The target is the Rho-binding antiterminator from a Chitinophagaceae bacterium.

Target sequence: METNQTEKYVPINCDFYDELEALATIGKRVNVIYQEGGSQVETAGVVRDLYAHDGIEYMKLDTGVIFRLDKLVQIDGKIPPNVC

Starting antibody Fv, numbered sequentially along each chain: VH: QVQLQQSDAELVKPGASVKISCKASGYTFTDNAIHWVKQKPEQGLEWIGYINLLNGDTKYNEKFKGKATLTADKSSSTAYMQLNSLTSEDSAVYFCKMFEGEYWGQGTTLTVSS VL: DIVMTQSQKFMSTSLGNRVSVTCKASQNVGKSVAWFQQKPGQSPKTLIYSASRRNSGVPDRFTGSGSGTDFTLTINNVQSEDLAEYFCQQDLFYPFTFGGGTKLEIK

Structure prediction before any mutation:
């Protein structure tokens, strides 16, 4: 079985999570930079879902791209606040 | 009106390589990711991976690392999948698809025969 | 890898009937399940995503339900054109994985 992440998850700011949830609700197209494997990945898509699994929160885009919310660097130019 | 047009069927010998193409039309190629799926007759479907057309980023099913290599040509709106060191186990129909909007290519049949 | 199991490989029914195709995930996948229809000699076509959302152009007689580990595709008022194989897929975690398929025959 292949695992996606081995790093400890650090929850994102609660108000910021609510902002992301609003984007998923309206299905907004966004530009995203997230950290993966020691480098930054810039991608785009419609926010399709936010979900938690085993204490880790994820974003899924309509392209099938999935990343951990604590690896999000920027979304539409906004930098996530550090903590809740 | 989005179309994904794949290259023609291939008949190849074991040990060879093949490159299957998937040309997108009626949609902006760089705004999407192309996913690849393998289907063996009567055996079901396997997800191979995707290529992000904006930046060339790829994600692979670990089972297919080293077997499949995904690339893209932005100027021709075409994604490619190269399959290496072919064996009879690679004989299948291969599909490209978009994740949502869920357009599928017509499939490319690969037959590996000695 | 998350295993998706479709325990019924074949189902047979008559026009106008209601049938249910089931799919079981080896672990909790939330609502991250899609259903595909593949008619003989054709590419698959997406019917349902996110467990219960119909893809554009899919008749409302196709409904999806379930969450967690147990998922169902229900076809009401079965039509002759519904002769196909139906696959579930989880898309919660990489690698995305498919069920083994269920072939529906219309008598």
């Amino acid at each position: 079985m292949e695992t996606n992440q081995t790093e400890k998850y650090v929850p994102i700011n609660c108000d910021f999570y609510d902002e992301l949830e609003a984007l998923a609700t309206i299905g907004k197209r966004v530009n995203v930079i997230y950290q993966e494997g020691g480098s930054q990945v810039e991608t785009a898509g419609v926010v399709r879902d936010l979900y938690a699994h085993d204490g880790i929160e994820y974003m899924k885009l309509d392209t099938g791209v999935i990343f951990r919310l604590d690896k999000l660097v920027q979304i539409d130019g906004k930098i996530p606040p550090n903590v809740c | 009106q989005v179309q994904l047009q794949q290259s023609d069927a291939e008949l190849v010998k074991p040990g060879a390589s093949v490159k299957i193409s998937c040309k997108a039309s009626g949609y902006t190629f760089t705004d999407n990711a192309i996913h690849w799926v393998k289907q063996k007759p009567e055996q079901g479907l396997e997800w191979i991976g995707y290529i992000n057309l904006l930046n060339g980023d790829t994600k692979y099913n670990e089972k297919f690392k080293g077997k499949a290599t995904l690339t893209a040509d932005k100027s021709s709106s075409t994604a490619y999948m190269q399959l290496n060191s072919l064996t009879s186990e690679d004989s299948a129909v291969y599909f490209c698809k978009m994740f949502e909007g869920e357009y599928w290519g017509q499939g490319t049949t690969l037959t590996v025969s000695s | 890898d998350i295993v998706m199991t479709q325990s019924q490989k074949f189902m047979s029914t008559s026009l106008g009937n209601r049938v249910s195709v089931t799919c079981k995930a080896s672990q909790n996948v939330g609502k991250s399940v899609a259903w595909f229809q593949q008619k003989p000699g054709q590419s698959p076509k997406t019917l349902i995503y996110s467990a219960s959302r119909r893809n554009s152009g899919v008749p409302d007689r196709f409904t999806g339900s379930g969450s967690g580990t147990d998922f169902t595709l229900t076809i009401n008022n079965v039509q002759s054109e519904d002769l196909a194989e139906y696959f579930c897929q989880q898309d919660l975690f990489y690698p995305f994985t498919f069920g083994g398929g269920t072939k529906l025959e219309i008598k």

Every structure here, and every gain, loss or tie, comes from computation rather than measurement.

What happens with heavy D31L, which replaces a CDR-H1 aspartate salt-bridged to target Arg29?

Result: Predicted binding is about unchanged, so the starting design remains the parent sequence, the best so far and the basis for further mutations. Leucine finds no lasting contact, suggesting that the bridge is dispensable.

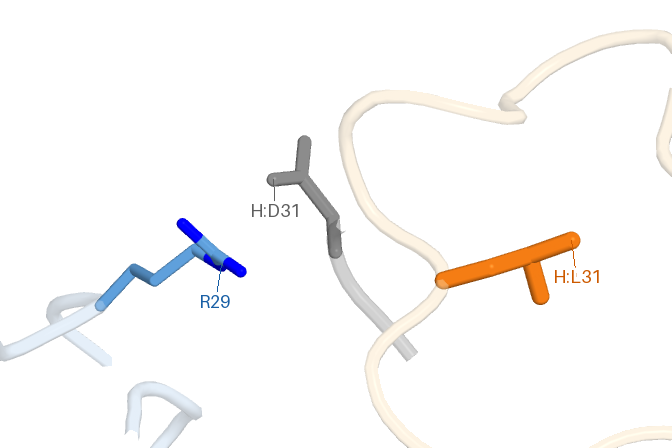
Heavy D31L near target Arg29, with the old side chain gray, the new one orange and target residues blue. Dashes in these pictures mark polar contacts in a single prediction; the discussion ignores those that don't recur across predictions.

In CDR-H3, heavy Glu100 pairs with target Arg48 but also lies against the like-charged Asp62. How does E100Y fare?

Result: The mutation is computed to be strongly unfavorable. No reliable pose emerges, though the lost charge pair is a plausible cause.

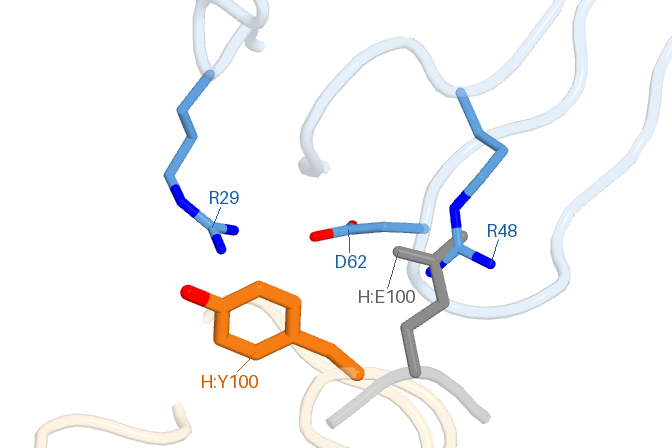
Heavy E100Y with target Arg29, Arg48 and Asp62.

What if heavy D31W and D57N replace the aspartates touching target Arg29 and Val41, respectively?

Result: The pair is predicted to boost binding and enters the parent sequence. Heavy Trp31 lies across target strand residues Glu42, Thr43 and Ala44, while heavy Asn57 in CDR-H2 keeps the Val41 contact. The broad ring may bury more surface, but neither mutation is tested alone.

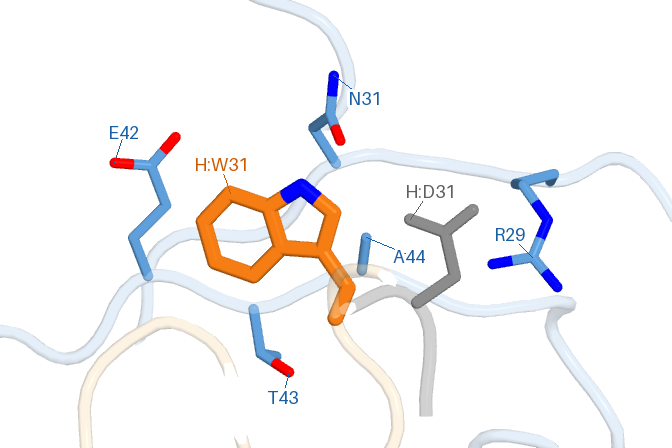
Heavy D31W with target Arg29, Asn31, Glu42, Thr43 and Ala44.

Heavy Asn55 hydrogen-bonds to the backbone of target Glu42, heavy Phe99 covers target Asp62 to Gly64, and light Leu92 meets target Tyr51. What comes of heavy N55K and F99I with light L92Q?

Result: This is expected to hurt binding badly, and the complex cannot be modelled with confidence. Losing the flat ring over the target loop may contribute.

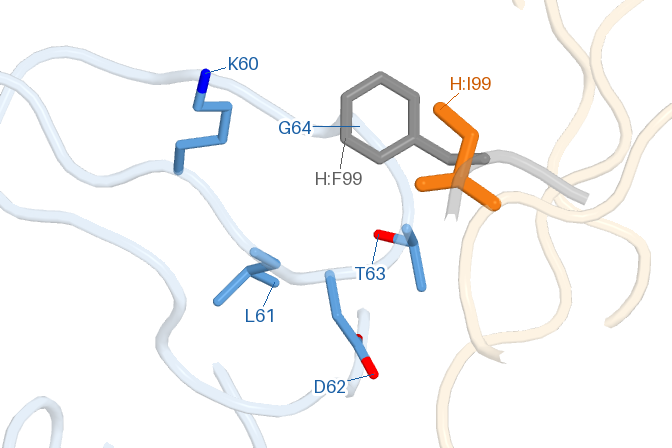
Heavy F99I, overlaid on the parent's pose, with target Lys60 to Gly64.

Heavy Asn52 hydrogen-bonds to target Thr43, and light Tyr94 to the backbone of target Gly64 and Ile66. What do heavy N52F and light Y94F do?

Result: The variant is predicted to bind more weakly. Heavy Phe52 touches target Thr43 and Ala44, and light Phe94 stays against Ile66, but their hydrogen bonds vanish, as does heavy Glu100's bridge to target Arg48. Nonpolar contact apparently fails to repay these losses.

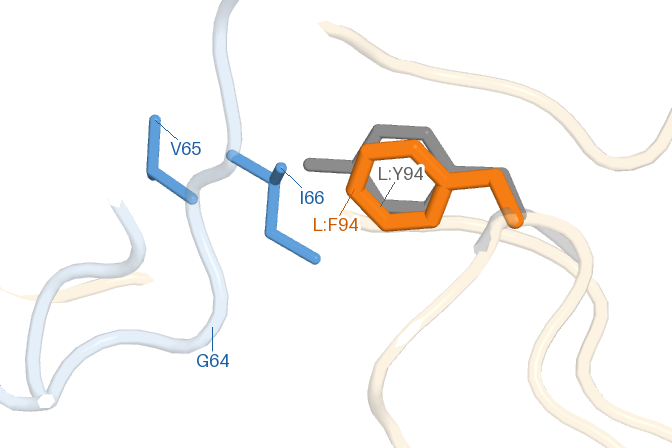
Light Y94F with target Gly64, Val65 and Ile66.

Heavy Asn32 in CDR-H1 only grazes target Thr63. What does N32Y change?

Result: It is predicted to diminish binding. Tyrosine likewise just brushes Thr63, so the contacts leave the decline unexplained.

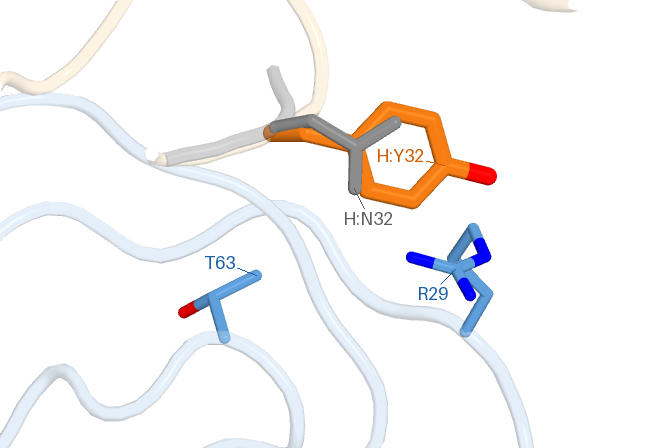
Heavy N32Y with target Arg29 and Thr63.

Light Leu92 in CDR-L3 rests against target Tyr51 and forms a backbone hydrogen bond with it. How does L92F compare?

Result: The mutation is computed to be favorable and joins the parent sequence. Phenylalanine keeps those interactions and reaches target His53, while neighboring light Phe93 gains contact with target Ile66. A ring probably suits this aromatic patch better than leucine does.

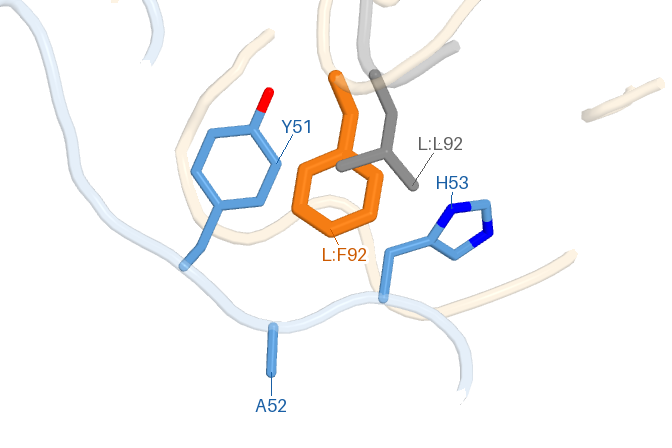
Light L92F with target Tyr51, Ala52 and His53.

With light Phe92 in place, and heavy Asn32 still skimming target Thr63, what does heavy N32Y do?

Result: Again it is expected to hurt. Tyrosine only brushes target Arg29 and Thr63, while heavy Trp31 trades target Glu42 and Thr43 for Arg29. That rearrangement may be costly, despite added contacts from CDR-H2.

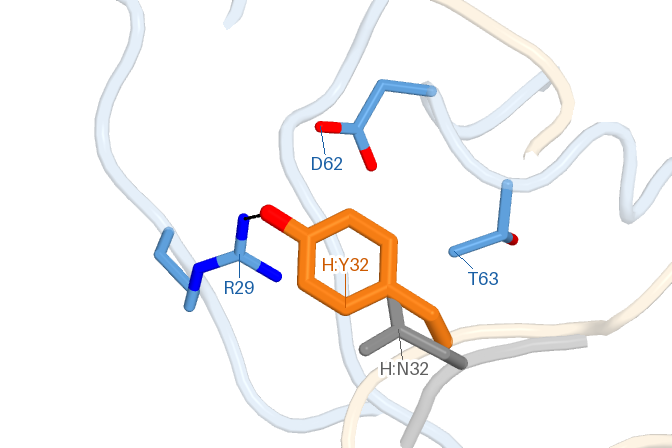
Heavy N32Y with target Arg29, Asp62 and Thr63.

How does the current parent sequence take heavy E100Y, replacing the glutamate beside target Arg48 and Asp62?

Result: Weaker binding is predicted. Tyrosine contacts Asp62 and their backbones share a hydrogen bond, but the Arg48 bridge is gone. That attraction seems to outweigh any relief from repulsion.

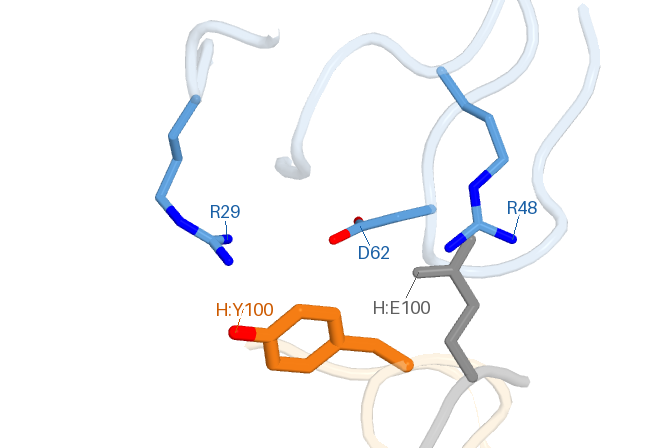
Heavy E100Y beside target Arg29, Arg48 and Asp62.

Light Phe93 nestles among target His53, Tyr58 and Ile66. What if light F93E accompanies heavy N32Y, at the edge of target Thr63?

Result: The pair is computed to be unfavorable. Light Glu93 scarcely reaches His53 and Ile66, and heavy Tyr32 has no stable partner. A carboxylate is probably a poor match for this largely nonpolar patch, though N32Y may share the blame.

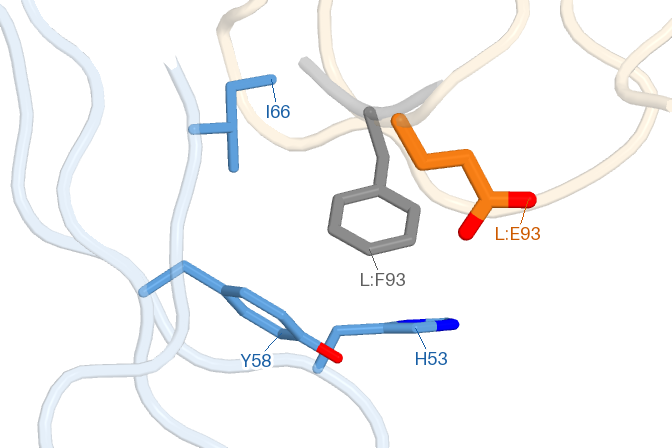
Light F93E with target His53, Tyr58 and Ile66.

Heavy Ala33 grazes target Thr63, heavy Asn55 bonds to target Glu42's backbone, and light Asp91 salt-bridges target Lys60. What follows from heavy A33L and N55R with light D91N?

Result: These are predicted to diminish binding sharply, leaving no trustworthy pose. Neutralizing Lys60's partner or crowding Thr63 could be responsible.

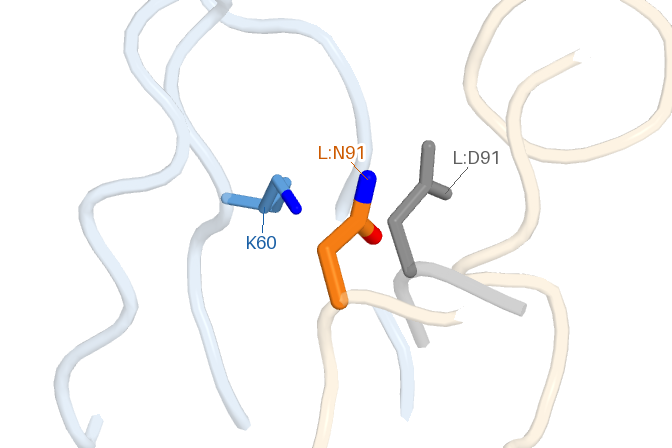
Light D91N with target Lys60.

Light Gly30 in CDR-L1 has no regular target contact. What about G30E together with light F93E, at the ring touching target His53, Tyr58 and Ile66?

Result: The combination is expected to hurt. Light Glu30 sits near target Asp49, where repulsion is likely, and light Glu93 again gives up most of the ring's contact.

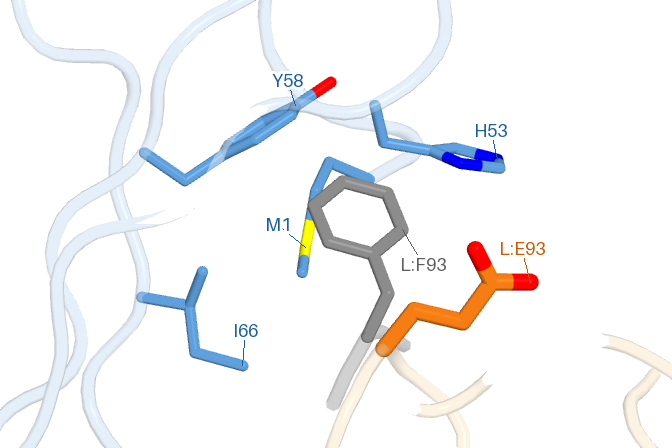
Light F93E with target Met1, His53, Tyr58 and Ile66.

Heavy Asn55 and Asn57 meet target Glu42's backbone and Val41, respectively. How do N55K and N57I fare?

Result: This variant is predicted to bind more weakly. Lysine exchanges the backbone hydrogen bond for a salt bridge to Glu42, and isoleucine still touches Val41. These contacts offer no clear explanation.

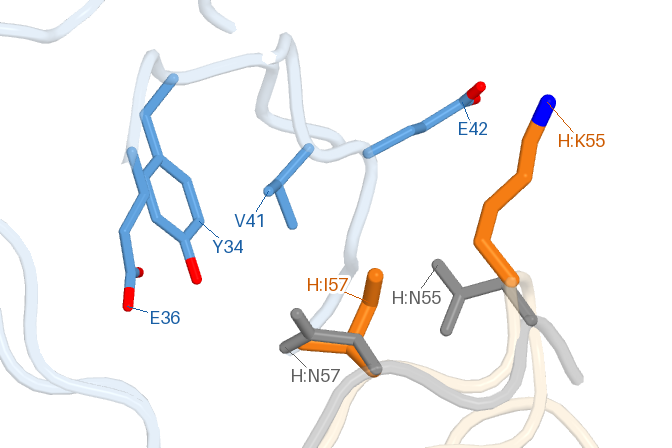
Heavy N57I and N55K with target Tyr34, Glu36, Val41 and Glu42.

Heavy Asn57 touches target Val41, light Ser32 hydrogen-bonds to target Lys60, and light Phe92 covers target Tyr51 and His53. What happens with heavy N57P plus light S32G and F92W?

Result: The trial is computed to be roughly neutral, and the parent sequence stays. Proline retains Val41, glycine loses the hydrogen bond, and tryptophan spans target Asp49 and Tyr51. Gains and losses may cancel.

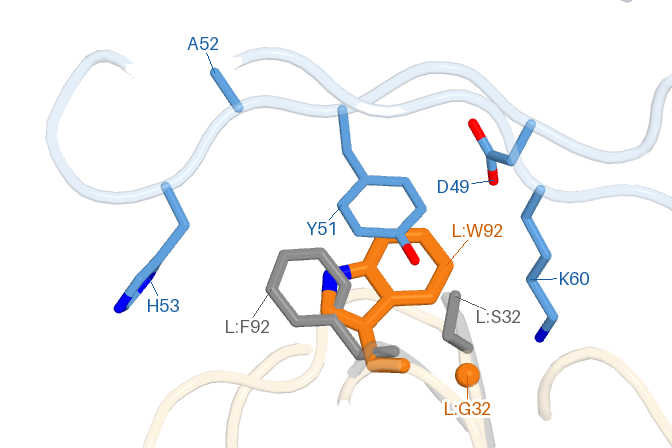
Light F92W and S32G with target Asp49, Tyr51, His53 and Lys60.

What of heavy N57R and F99L with light D91K, which replace the partners of target Val41, Asp62 to Gly64, and Lys60, respectively?

Result: Much weaker binding is predicted, with no dependable pose. A lysine facing target Lys60 plausibly turns attraction into repulsion, although the other mutations may also matter.

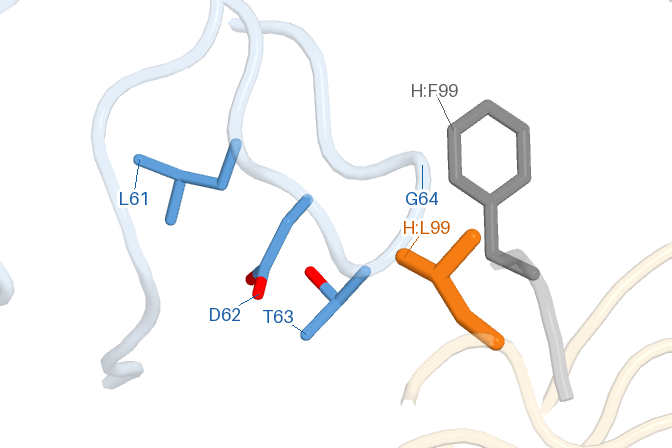
Heavy F99L, overlaid on the parent's pose, with target Leu61 to Gly64.

Heavy Asn32 and Asn52 now only skim target Thr63 and Thr43, while heavy Asn55 bonds to target Glu42's backbone. What do heavy N32Y, N52L and N55R do together?

Result: They are expected to help, and all three enter the parent sequence. Tyrosine leans on target Arg29, leucine fits against target Thr43 and Val65, and arginine salt-bridges Glu42. Heavy Trp31 leaves its strand contacts for Arg29, adding a backbone hydrogen bond. Since N32Y alone was unfavorable, its companions may either accommodate it or outweigh its cost.

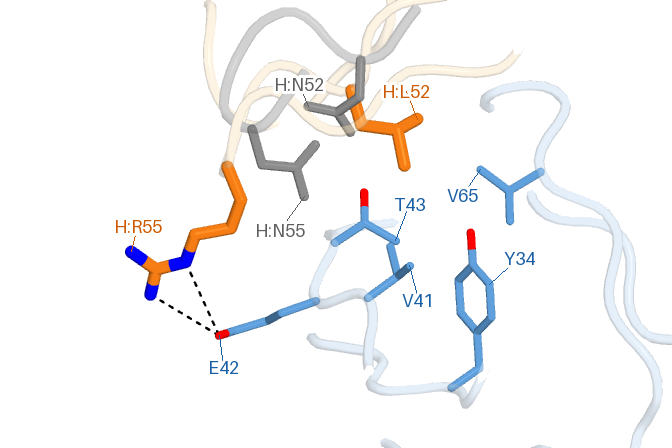
Heavy N52L and N55R with target Val41, Glu42, Thr43 and Val65.

What if heavy E100K reverses the charge lying beside target Arg48 and Asp62?

Result: The reversal is computed to be highly unfavorable. Lysine touches Asp62, but the Arg48 bridge disappears and the pose shifts, separating heavy Tyr32 from target Arg29 and heavy Tyr50 from target Val65. As with E100Y, Arg48 appears to be the partner that counts.

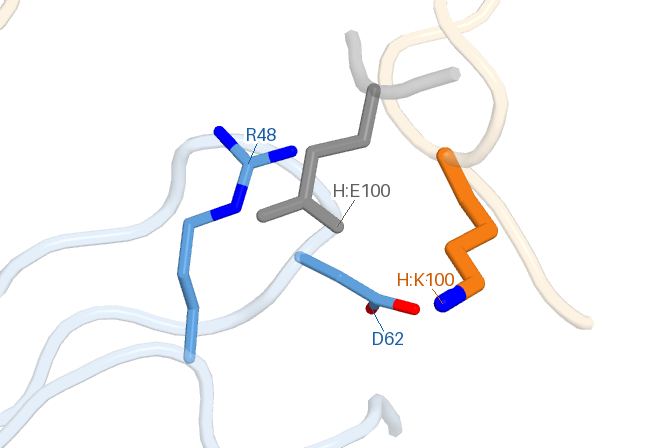
Heavy E100K with target Arg48 and Asp62.

Light Ser32 and Asp91 hold target Lys60, while light Tyr94 bonds to the backbone of target Gly64 and Ile66. How do light S32D, D91W and Y94W compare?

Result: They are predicted to diminish binding. Light Asp32 takes over the salt bridge and light Trp91 lies along Lys60, but light Trp94 touches Ile66 without tyrosine's hydrogen bonds. The missing hydroxyl, shared with Y94F, is one possible cause.

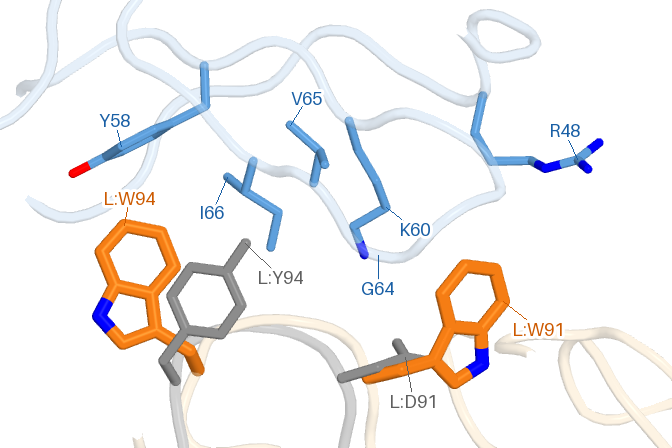
Light Y94W and D91W with target Tyr58, Lys60, Gly64 and Ile66.

The best design carries heavy D31W, N32Y, N52L, N55R and D57N with light L92F, and is predicted to bind far more tightly than the start.

Final sequence: VH: QVQLQQSDAELVKPGASVKISCKASGYTFTWYAIHWVKQKPEQGLEWIGYILLLRGNTKYNEKFKGKATLTADKSSSTAYMQLNSLTSEDSAVYFCKMFEGEYWGQGTTLTVSS VL: DIVMTQSQKFMSTSLGNRVSVTCKASQNVGKSVAWFQQKPGQSPKTLIYSASRRNSGVPDRFTGSGSGTDFTLTINNVQSEDLAEYFCQQDFFYPFTFGGGTKLEIK

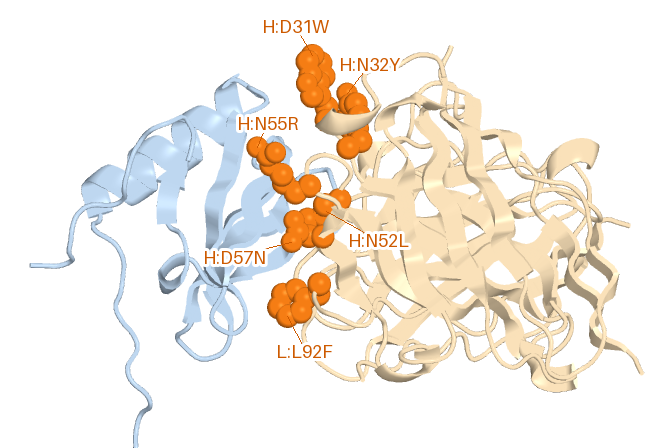
The final complex, with the target pale blue, the binder pale orange and side chains that differ from the start as orange spheres.

Against this target, the predictions favor matched charges together with broad nonpolar contact. The clearest preferences, from single mutations, are glutamate at heavy 100 facing target Arg48 and phenylalanine at light 92 against target Tyr51 and His53. Combined mutations suggest aromatics at heavy 31 and 32 around target Arg29, provided they come with leucine at heavy 52 by target Thr43 and Val65 and arginine at heavy 55 by target Glu42.

More tentatively, the predictions favor keeping light Asp91 for target Lys60, light Tyr94 for the target backbone, light Phe93 for target Tyr58 and Ile66, and heavy Phe99 over target Asp62 to Gly64. They argue against lysine at heavy 100 or light 91, glutamate at light 93, and added bulk that sacrifices an Arg48 bridge or Tyr94's hydrogen bonds.